# Substitutions in a nanobody against a BolA family regulator

## The starting design

The starting design is a nanobody that sits across a helix, a loop and a neighbouring strand region of its target, a BolA family transcriptional regulator from Hyphomicrobiales. All structures and binding outcomes here are computed predictions, not laboratory measurements.

Target sequence: MTTRNDVYNHIAEALNDHLPEDGSAELGMDHTKLFLRMGGQVFAISVEEKQQIAKANDPVSAGRNFMATLPFWPWRSER

Starting nanobody: EVQLVESGGGVVQPGGSLRLSCAASGFALSSAKGYWYRQAAGIERELIASITSAGTLEYVDSVKGRFTISRDNSENTMYLQMNSLRAEDTGLYYCTARRVYIDSSGKLQINRYWGQGTLVTVSS

Predicted structure:
Amino acid sequence: MTTRNDVYNHIAEALNDHLPEDGSAELGMDHTKLFLRMGGQVFAISVEEKQQIAKANDPVSAGRNFMATLPFWPWRSER
Amino acid sequence: EVQLVESGGGVVQPGGSLRLSCAASGFALSSAKGYWYRQAAGIERELIASITSAGTLEYVDSVKGRFTISRDNSENTMYLQMNSLRAEDTGLYYCTARRVYIDSSGKLQINRYWGQGTLVTVSS
């Protein structure tokens, strides 16, 4: 089962590839959010699980149906 | 415990080749950004190549076309293939990795690990 911290970890690993060595961008965290500093700007990144899906009788089907409602769902099959 | 262990250094003539290895333990190299640095006597340590967790490669101009960084995720090992070696390539070669992860207590960790270095000597 995937937790919020598992998702935060994936995001942090991806961002690490792009953090410059000179410290001009940096990543931090409080108890609930990641923070990305880019020069004089700070961006908060938060992850929330969709509780209505988690509590469904069939979360896999409910999750698929939810994703299908999104206007920008560019999922493509790859071989 | 996290370790990076280099191997493959040695003495070669100009024009020769060497392959350096950097074996990691305690974390997955596939989740980190990997680097090779070198240091010649009396000079600051310089970055020469990097490989991102996504597999993007970067090189400094002085080694482009001669050196190749790569990673084997199943062996948790990073490599530096060095071809067409020159006297100015002589130095101590270090692998390093920058890892970002959230630990078991939910805290963000940003760590850099260094190997011990492996000596490369290019001389006639």

Numbering runs sequentially along each chain and follows no antibody scheme.

Binder residues Lys33 in CDR1 and Thr52, Ser53 and Ala54 in CDR2 gather around Asp17 of the target helix. In the target loop, Glu21 takes a hydrogen bond from binder Tyr35 and salt bridges from Arg98 and Arg112 of CDR3. Arg98 also hydrogen-bonds to target Asn16 and Leu19. Elsewhere in CDR3, Val100 rests against the helix, Ile102 meets target Tyr8, Asn9 and Met29, and Leu108 covers the target's strand residues Leu27, Gly28, Met29 and Leu34.

Each candidate is compared with the parent sequence, the best design up to that point.

## p.Val100Ala

The p.Val100Ala candidate is classed by prediction as strongly affinity-enhancing. Alanine lies against target Ala12 and Asn16 just as valine does, so the contacts alone do not explain the gain. Possibly the smaller, unbranched side chain lets CDR3 settle more comfortably on the helix. This candidate becomes the parent sequence.

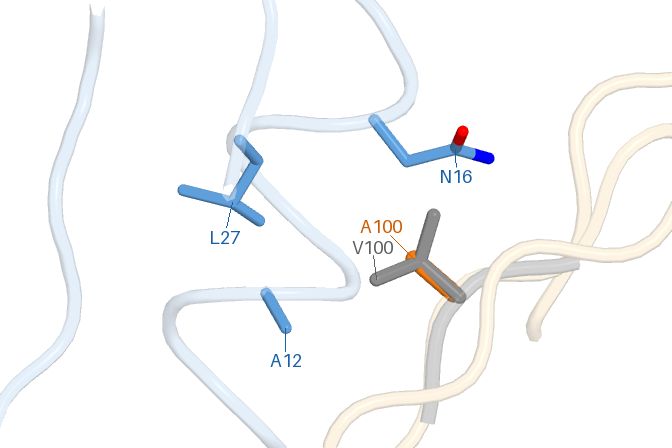
The p.Val100Ala site, with the old side chain in gray, the new one in orange, and target Ala12, Asn16 and Leu27 in blue. Each close-up shows one of several predicted models, with close polar atoms joined by dashes; the text goes by what most predictions agree on, which may be fewer bonds.

## p.Ala54Ile

Computed binding for p.Ala54Ile is essentially unaltered. The backbone hydrogen bond from this CDR2 position to target Asp17 gives way to a glancing contact, while binder framework residue Tyr37 gains a hydrogen bond to target Glu21. The two changes may offset each other, and the parent sequence stays.

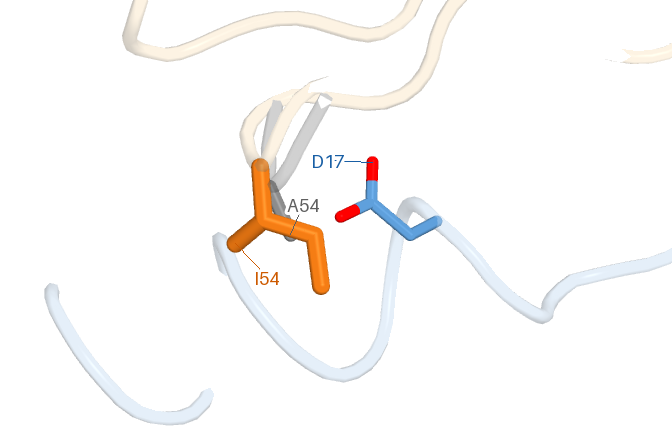
The p.Ala54Ile substitution beside target Asp17.

## p.Lys33Asn

Bearing p.Lys33Asn, the binder is predicted to bind less strongly. Lysine lies along target Asp17 and hydrogen-bonds to its backbone, whereas the shorter asparagine bonds to the backbone of target Asn16. Losing reach and positive charge beside an acidic surface probably costs more than binder Tyr37 recovers through a new bond to target Glu21. Lysine is retained.

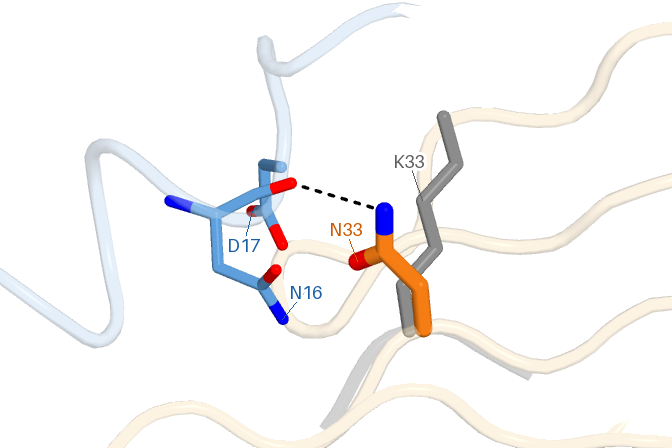
The p.Lys33Asn substitution with target Asn16 and Asp17.

## p.Ser53Tyr/p.Ala54Tyr

Within CDR2, p.Ser53Tyr/p.Ala54Tyr strongly disfavors modelled binding. Both original residues hydrogen-bond to target Asp17 through their backbones, and serine adds a side-chain bond. Two aromatic rings may crowd this close approach, but the candidate cannot be placed reliably on the target, so its contacts are unknown. Neither substitution is kept.

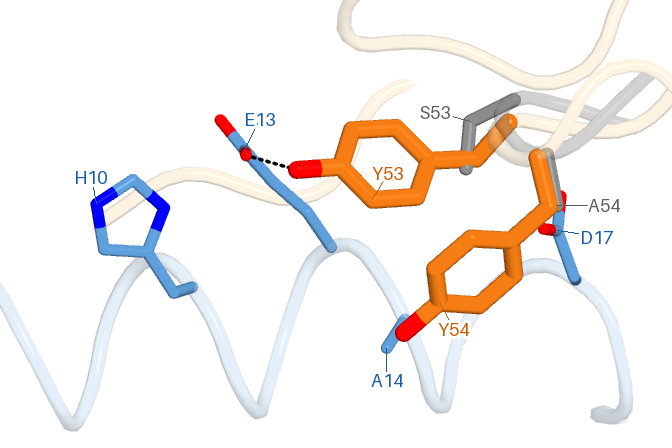
The p.Ser53Tyr/p.Ala54Tyr pair with target His10, Glu13, Ala14 and Asp17.

## p.Ala100Asn/p.Leu108Trp

As for p.Ala100Asn/p.Leu108Trp, the binder is expected to hold the target far more loosely. Binder Asn100 exchanges alanine's packing for a hydrogen bond to target Asn16 and contact with Leu27. Binder Trp108 keeps leucine's strand contacts and also reaches target Ala12 and Leu34. The added bulk may strain the fit of CDR3 despite these contacts, although neither substitution can be blamed alone. Both are dropped.

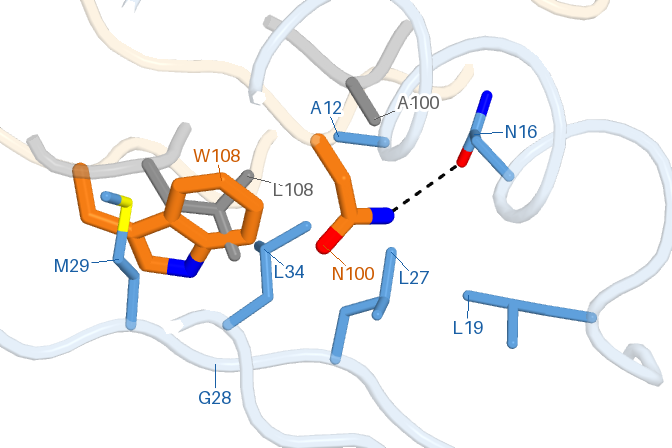
The p.Ala100Asn/p.Leu108Trp pair among target residues including Ala12, Asn16, Leu27, Met29 and Leu34.

## p.Ile110Pro

The predicted classification of p.Ile110Pro is strongly affinity-reducing. This CDR3 isoleucine only grazes target Asn16, Leu19 and Leu27, and proline makes no lasting contact. The effect spreads, however: binder Arg98, Ile102 and Leu108 lose packing against target Leu19, Asn5 and Met29, respectively. Proline restricts the backbone and lacks an amide hydrogen, so it may distort the loop. Gains elsewhere, including a salt bridge from binder Lys33 to target Glu21, do not compensate, and the parent sequence stands.

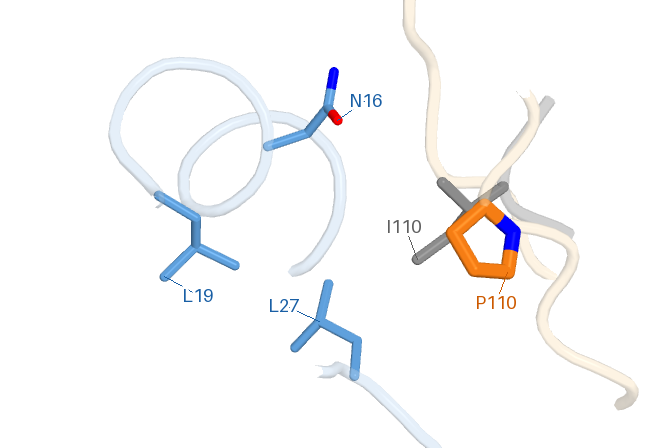
The p.Ile110Pro substitution near target Asn16, Leu19 and Leu27.

## p.Ser31Arg/p.Ile110Tyr

For p.Ser31Arg/p.Ile110Tyr, the computation gives weaker binding. In CDR1, arginine turns serine's faint contact with target Glu13 into packing and a salt bridge, while binder Tyr110 settles against target Leu19. Both look like gains, so the contacts leave the decline unexplained. The pair is set aside.

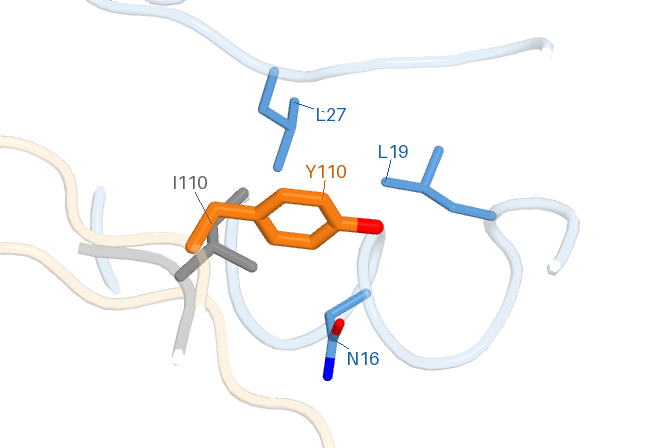
The p.Ile110Tyr substitution with target Asn16, Leu19 and Leu27.

## p.Arg99Glu

With p.Arg99Glu, the binder is expected to bind less strongly. Either residue at this CDR3 position only brushes target Asn16, so direct contacts offer no explanation. The charge reversal may be unwelcome near a target face carrying Glu13, Asp17 and Glu21. Arginine stays.

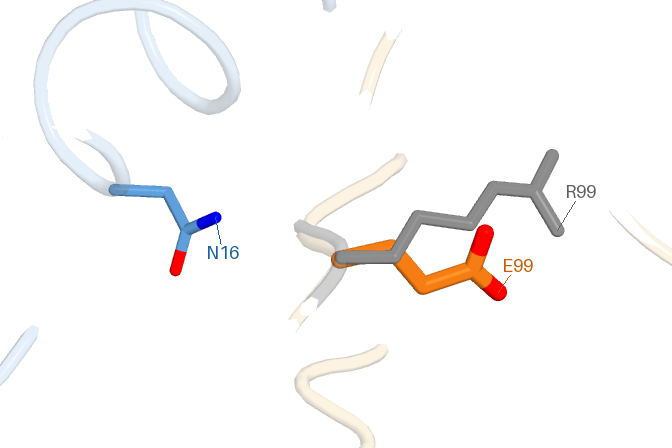
The p.Arg99Glu substitution beside target Asn16.

## p.Ser53Glu/p.Leu108Arg

In the binding loops, p.Ser53Glu/p.Leu108Arg heavily disfavors predicted binding. No dependable bound arrangement emerges. Judging from the parent sequence, glutamate would bring negative charge next to target Asp17, and arginine would put a charge on the nonpolar patch at target Leu27 to Met29. Either could be responsible, and neither is carried forward.

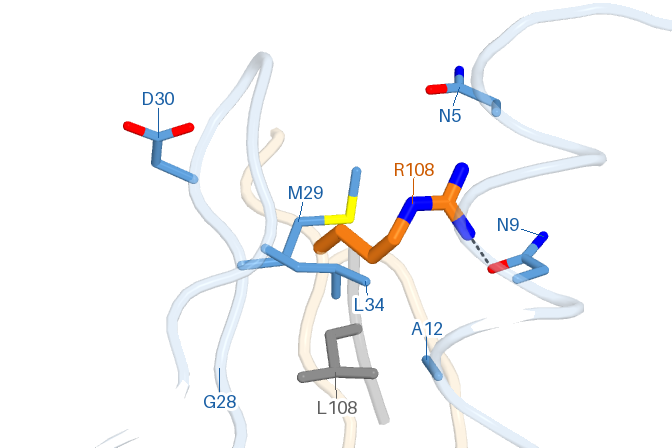
The p.Leu108Arg substitution with target residues including Gly28, Met29, Asp30 and Leu34.

## p.Ser53Asn/p.Ile102Pro

In the case of p.Ser53Asn/p.Ile102Pro, modelled binding is far looser, and the binder's placement is again uncertain. In the parent sequence, Ser53 bonds to target Asp17, while Ile102 packs against target Asn5, Tyr8, Asn9 and Met29 and makes a backbone hydrogen bond to Asn9. Proline could disrupt that bond and asparagine could disturb CDR2, but their effects cannot be separated. The parent sequence is unchanged.

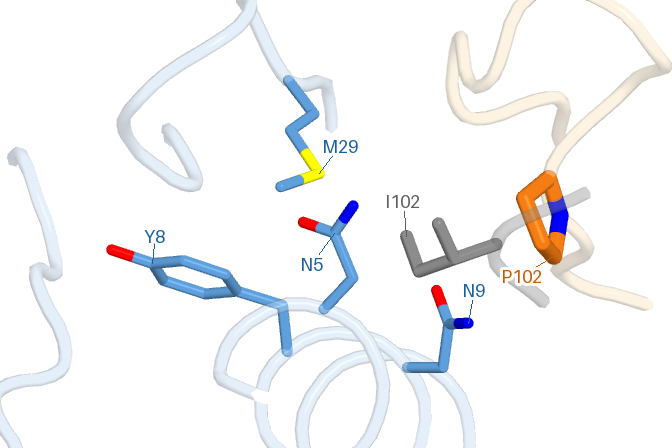
The p.Ile102Pro substitution with target Asn5, Tyr8, Asn9 and Met29.

## p.Ile102Met

Prediction classes p.Ile102Met as strongly affinity-reducing. Methionine preserves the backbone bond to target Asn9 and the packing against Asn9 and Met29, but loses Asn5 and Tyr8. Since both side chains are hydrophobic, the likely difference is shape, with branched isoleucine filling the site better than a flexible, linear chain. Isoleucine is retained.

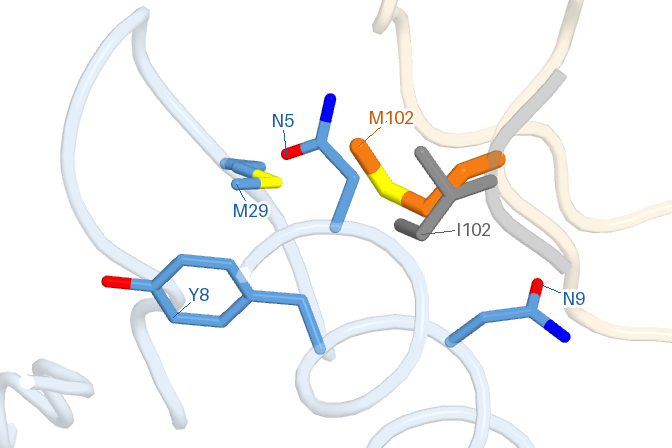
The p.Ile102Met substitution beside target Asn5, Tyr8, Asn9 and Met29.

## p.Tyr35Asn/p.Thr52Tyr

Weaker binding is computed for p.Tyr35Asn/p.Thr52Tyr. Binder Asn35 still hydrogen-bonds to target Glu21 but lacks the ring's packing, and Tyr52 rests on target Asp17 as threonine does. Binder Lys33 meanwhile leaves Asp17 for a salt bridge with Glu21. Either the lost packing or this shift could account for the decline, and the pair is not kept.

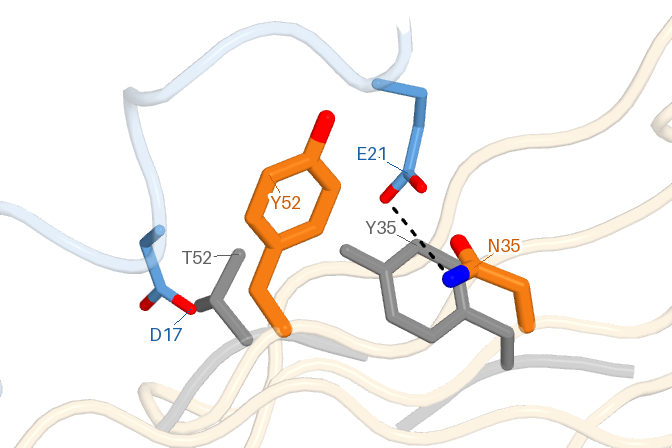
The p.Tyr35Asn/p.Thr52Tyr pair with target Asp17 and Glu21.

## p.Ser31Arg/p.Lys107Arg

Carrying p.Ser31Arg/p.Lys107Arg, the binder has about the same predicted binding strength. Its Arg31 again forms a salt bridge with target Glu13, and its Tyr37 bonds to target Glu21. Position 107 in CDR3 makes no persistent contact with either side chain. Arg31 thus seems tolerated, which points tentatively to Tyr110 as the liability in the earlier pairing. The parent sequence stays.

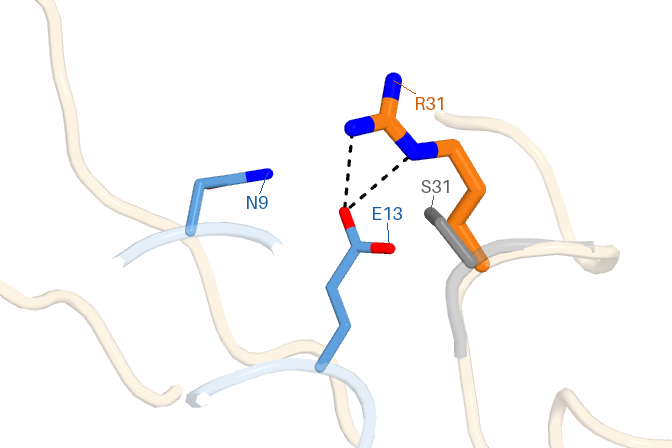
The p.Ser31Arg substitution near target Asn9 and Glu13.

## p.Ser31His/p.Ile110Gln

Within the binding region, p.Ser31His/p.Ile110Gln favors modelled binding. Two marginal contacts become definite: binder His31 packs against and hydrogen-bonds to target Glu13, and binder Gln110 lies against target Leu27 and bonds to its backbone. Glutamine's flexible amide is well suited to reaching such a main-chain group.

Elsewhere, binder Tyr37 bonds to target Glu21 and binder Ser53 meets Glu13, while Arg98 in CDR3 loses its packing against target Asn16. The new hydrogen bonds plausibly supply the gain, though neither substitution is tested alone. This candidate becomes the parent sequence.

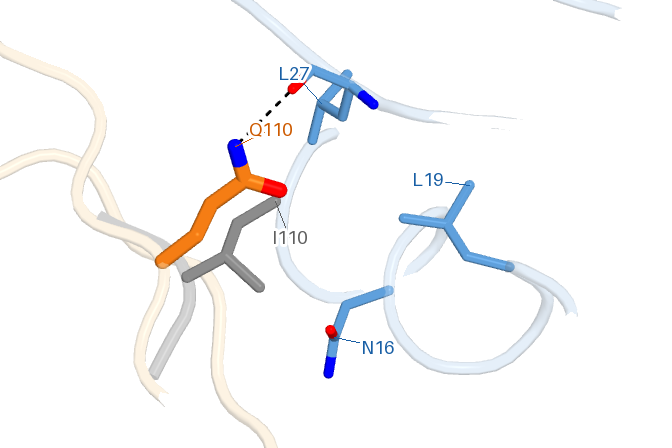
The p.Ile110Gln substitution with target Asn16, Leu19 and Leu27.

## p.His31Arg/p.Tyr35Lys

As for p.His31Arg/p.Tyr35Lys, the binder is predicted to bind more loosely. Its Arg31 and Lys35 form salt bridges with target Glu13 and Glu21, respectively, replacing the hydrogen bonds of histidine and tyrosine. The tyrosine's packing disappears, as do the contacts of binder Tyr37 with Glu21 and binder Ser53 with Glu13. Complementary charge apparently does not repay these losses, and both substitutions are dropped.

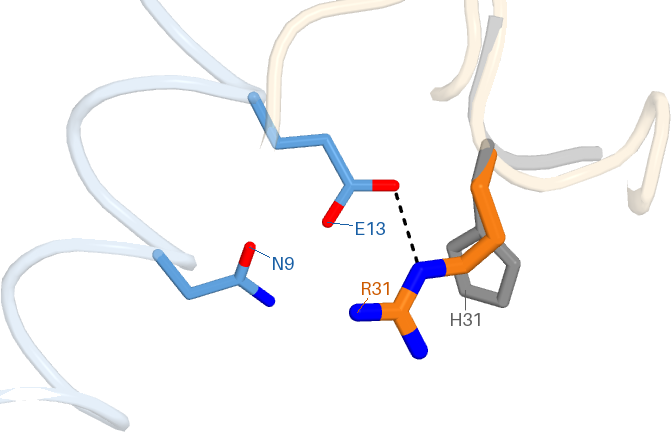
The p.His31Arg substitution beside target Asn9 and Glu13.

## p.Thr52Ser

Computed binding for p.Thr52Ser is about unchanged. Serine rests against target Asp17 as threonine does, suggesting that the extra methyl group contributes little. The parent sequence keeps threonine.

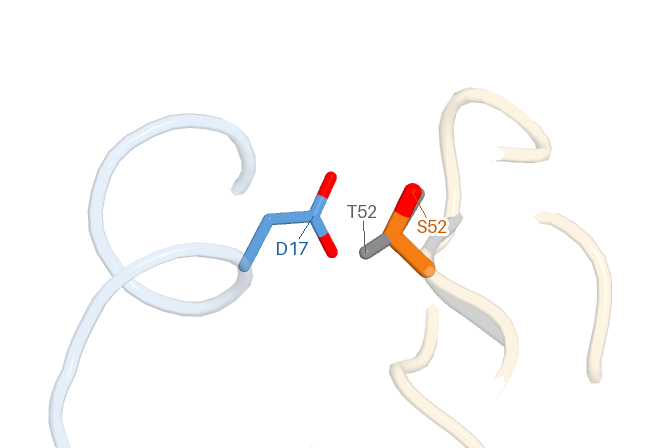
The p.Thr52Ser substitution next to target Asp17.

## The resulting design: p.Ser31His/p.Val100Ala/p.Ile110Gln

The best design of the series carries p.Ser31His/p.Val100Ala/p.Ile110Gln. Its predicted binding is far better than that of the starting design, and its interface is modelled with confidence.

Final sequence: EVQLVESGGGVVQPGGSLRLSCAASGFALSHAKGYWYRQAAGIERELIASITSAGTLEYVDSVKGRFTISRDNSENTMYLQMNSLRAEDTGLYYCTARRAYIDSSGKLQQNRYWGQGTLVTVSS

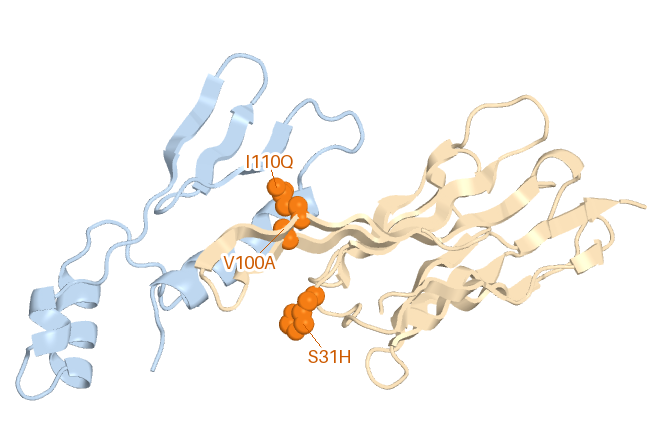
The whole final complex, with the target in pale blue, the binder in pale orange, and the side chains that differ from the start as orange spheres.

## What this target wants from a binder

In CDR3, the predictions favor a close nonpolar fit: small alanine at 100 against target Ala12 and Asn16, branched isoleucine at 102 between helix and strand, and leucine retained at 108 over target Leu27 to Met29. They also favor glutamine at 110 together with histidine at 31 in CDR1, which hydrogen-bond to the target's Leu27 backbone and Glu13, respectively.

Around target Asp17, the favored binder keeps Lys33 and compact residues at 52 to 54, although serine at 52 or isoleucine at 54 is tolerated. Target Glu21 is held by binder Tyr35, Tyr37, Arg98 and Arg112.

The predictions disfavor proline at binder position 110, methionine at 102, asparagine at 33 and glutamate at 99, as well as paired enlargements at 53 and 54 or at 100 and 108. Every candidate replacing binder Ser53 or Tyr35 also fares worse, though always alongside a second substitution. No candidate that adds a salt bridge improves predicted binding, so even on this acidic surface, shape and well-placed hydrogen bonds appear to matter more than extra positive charge.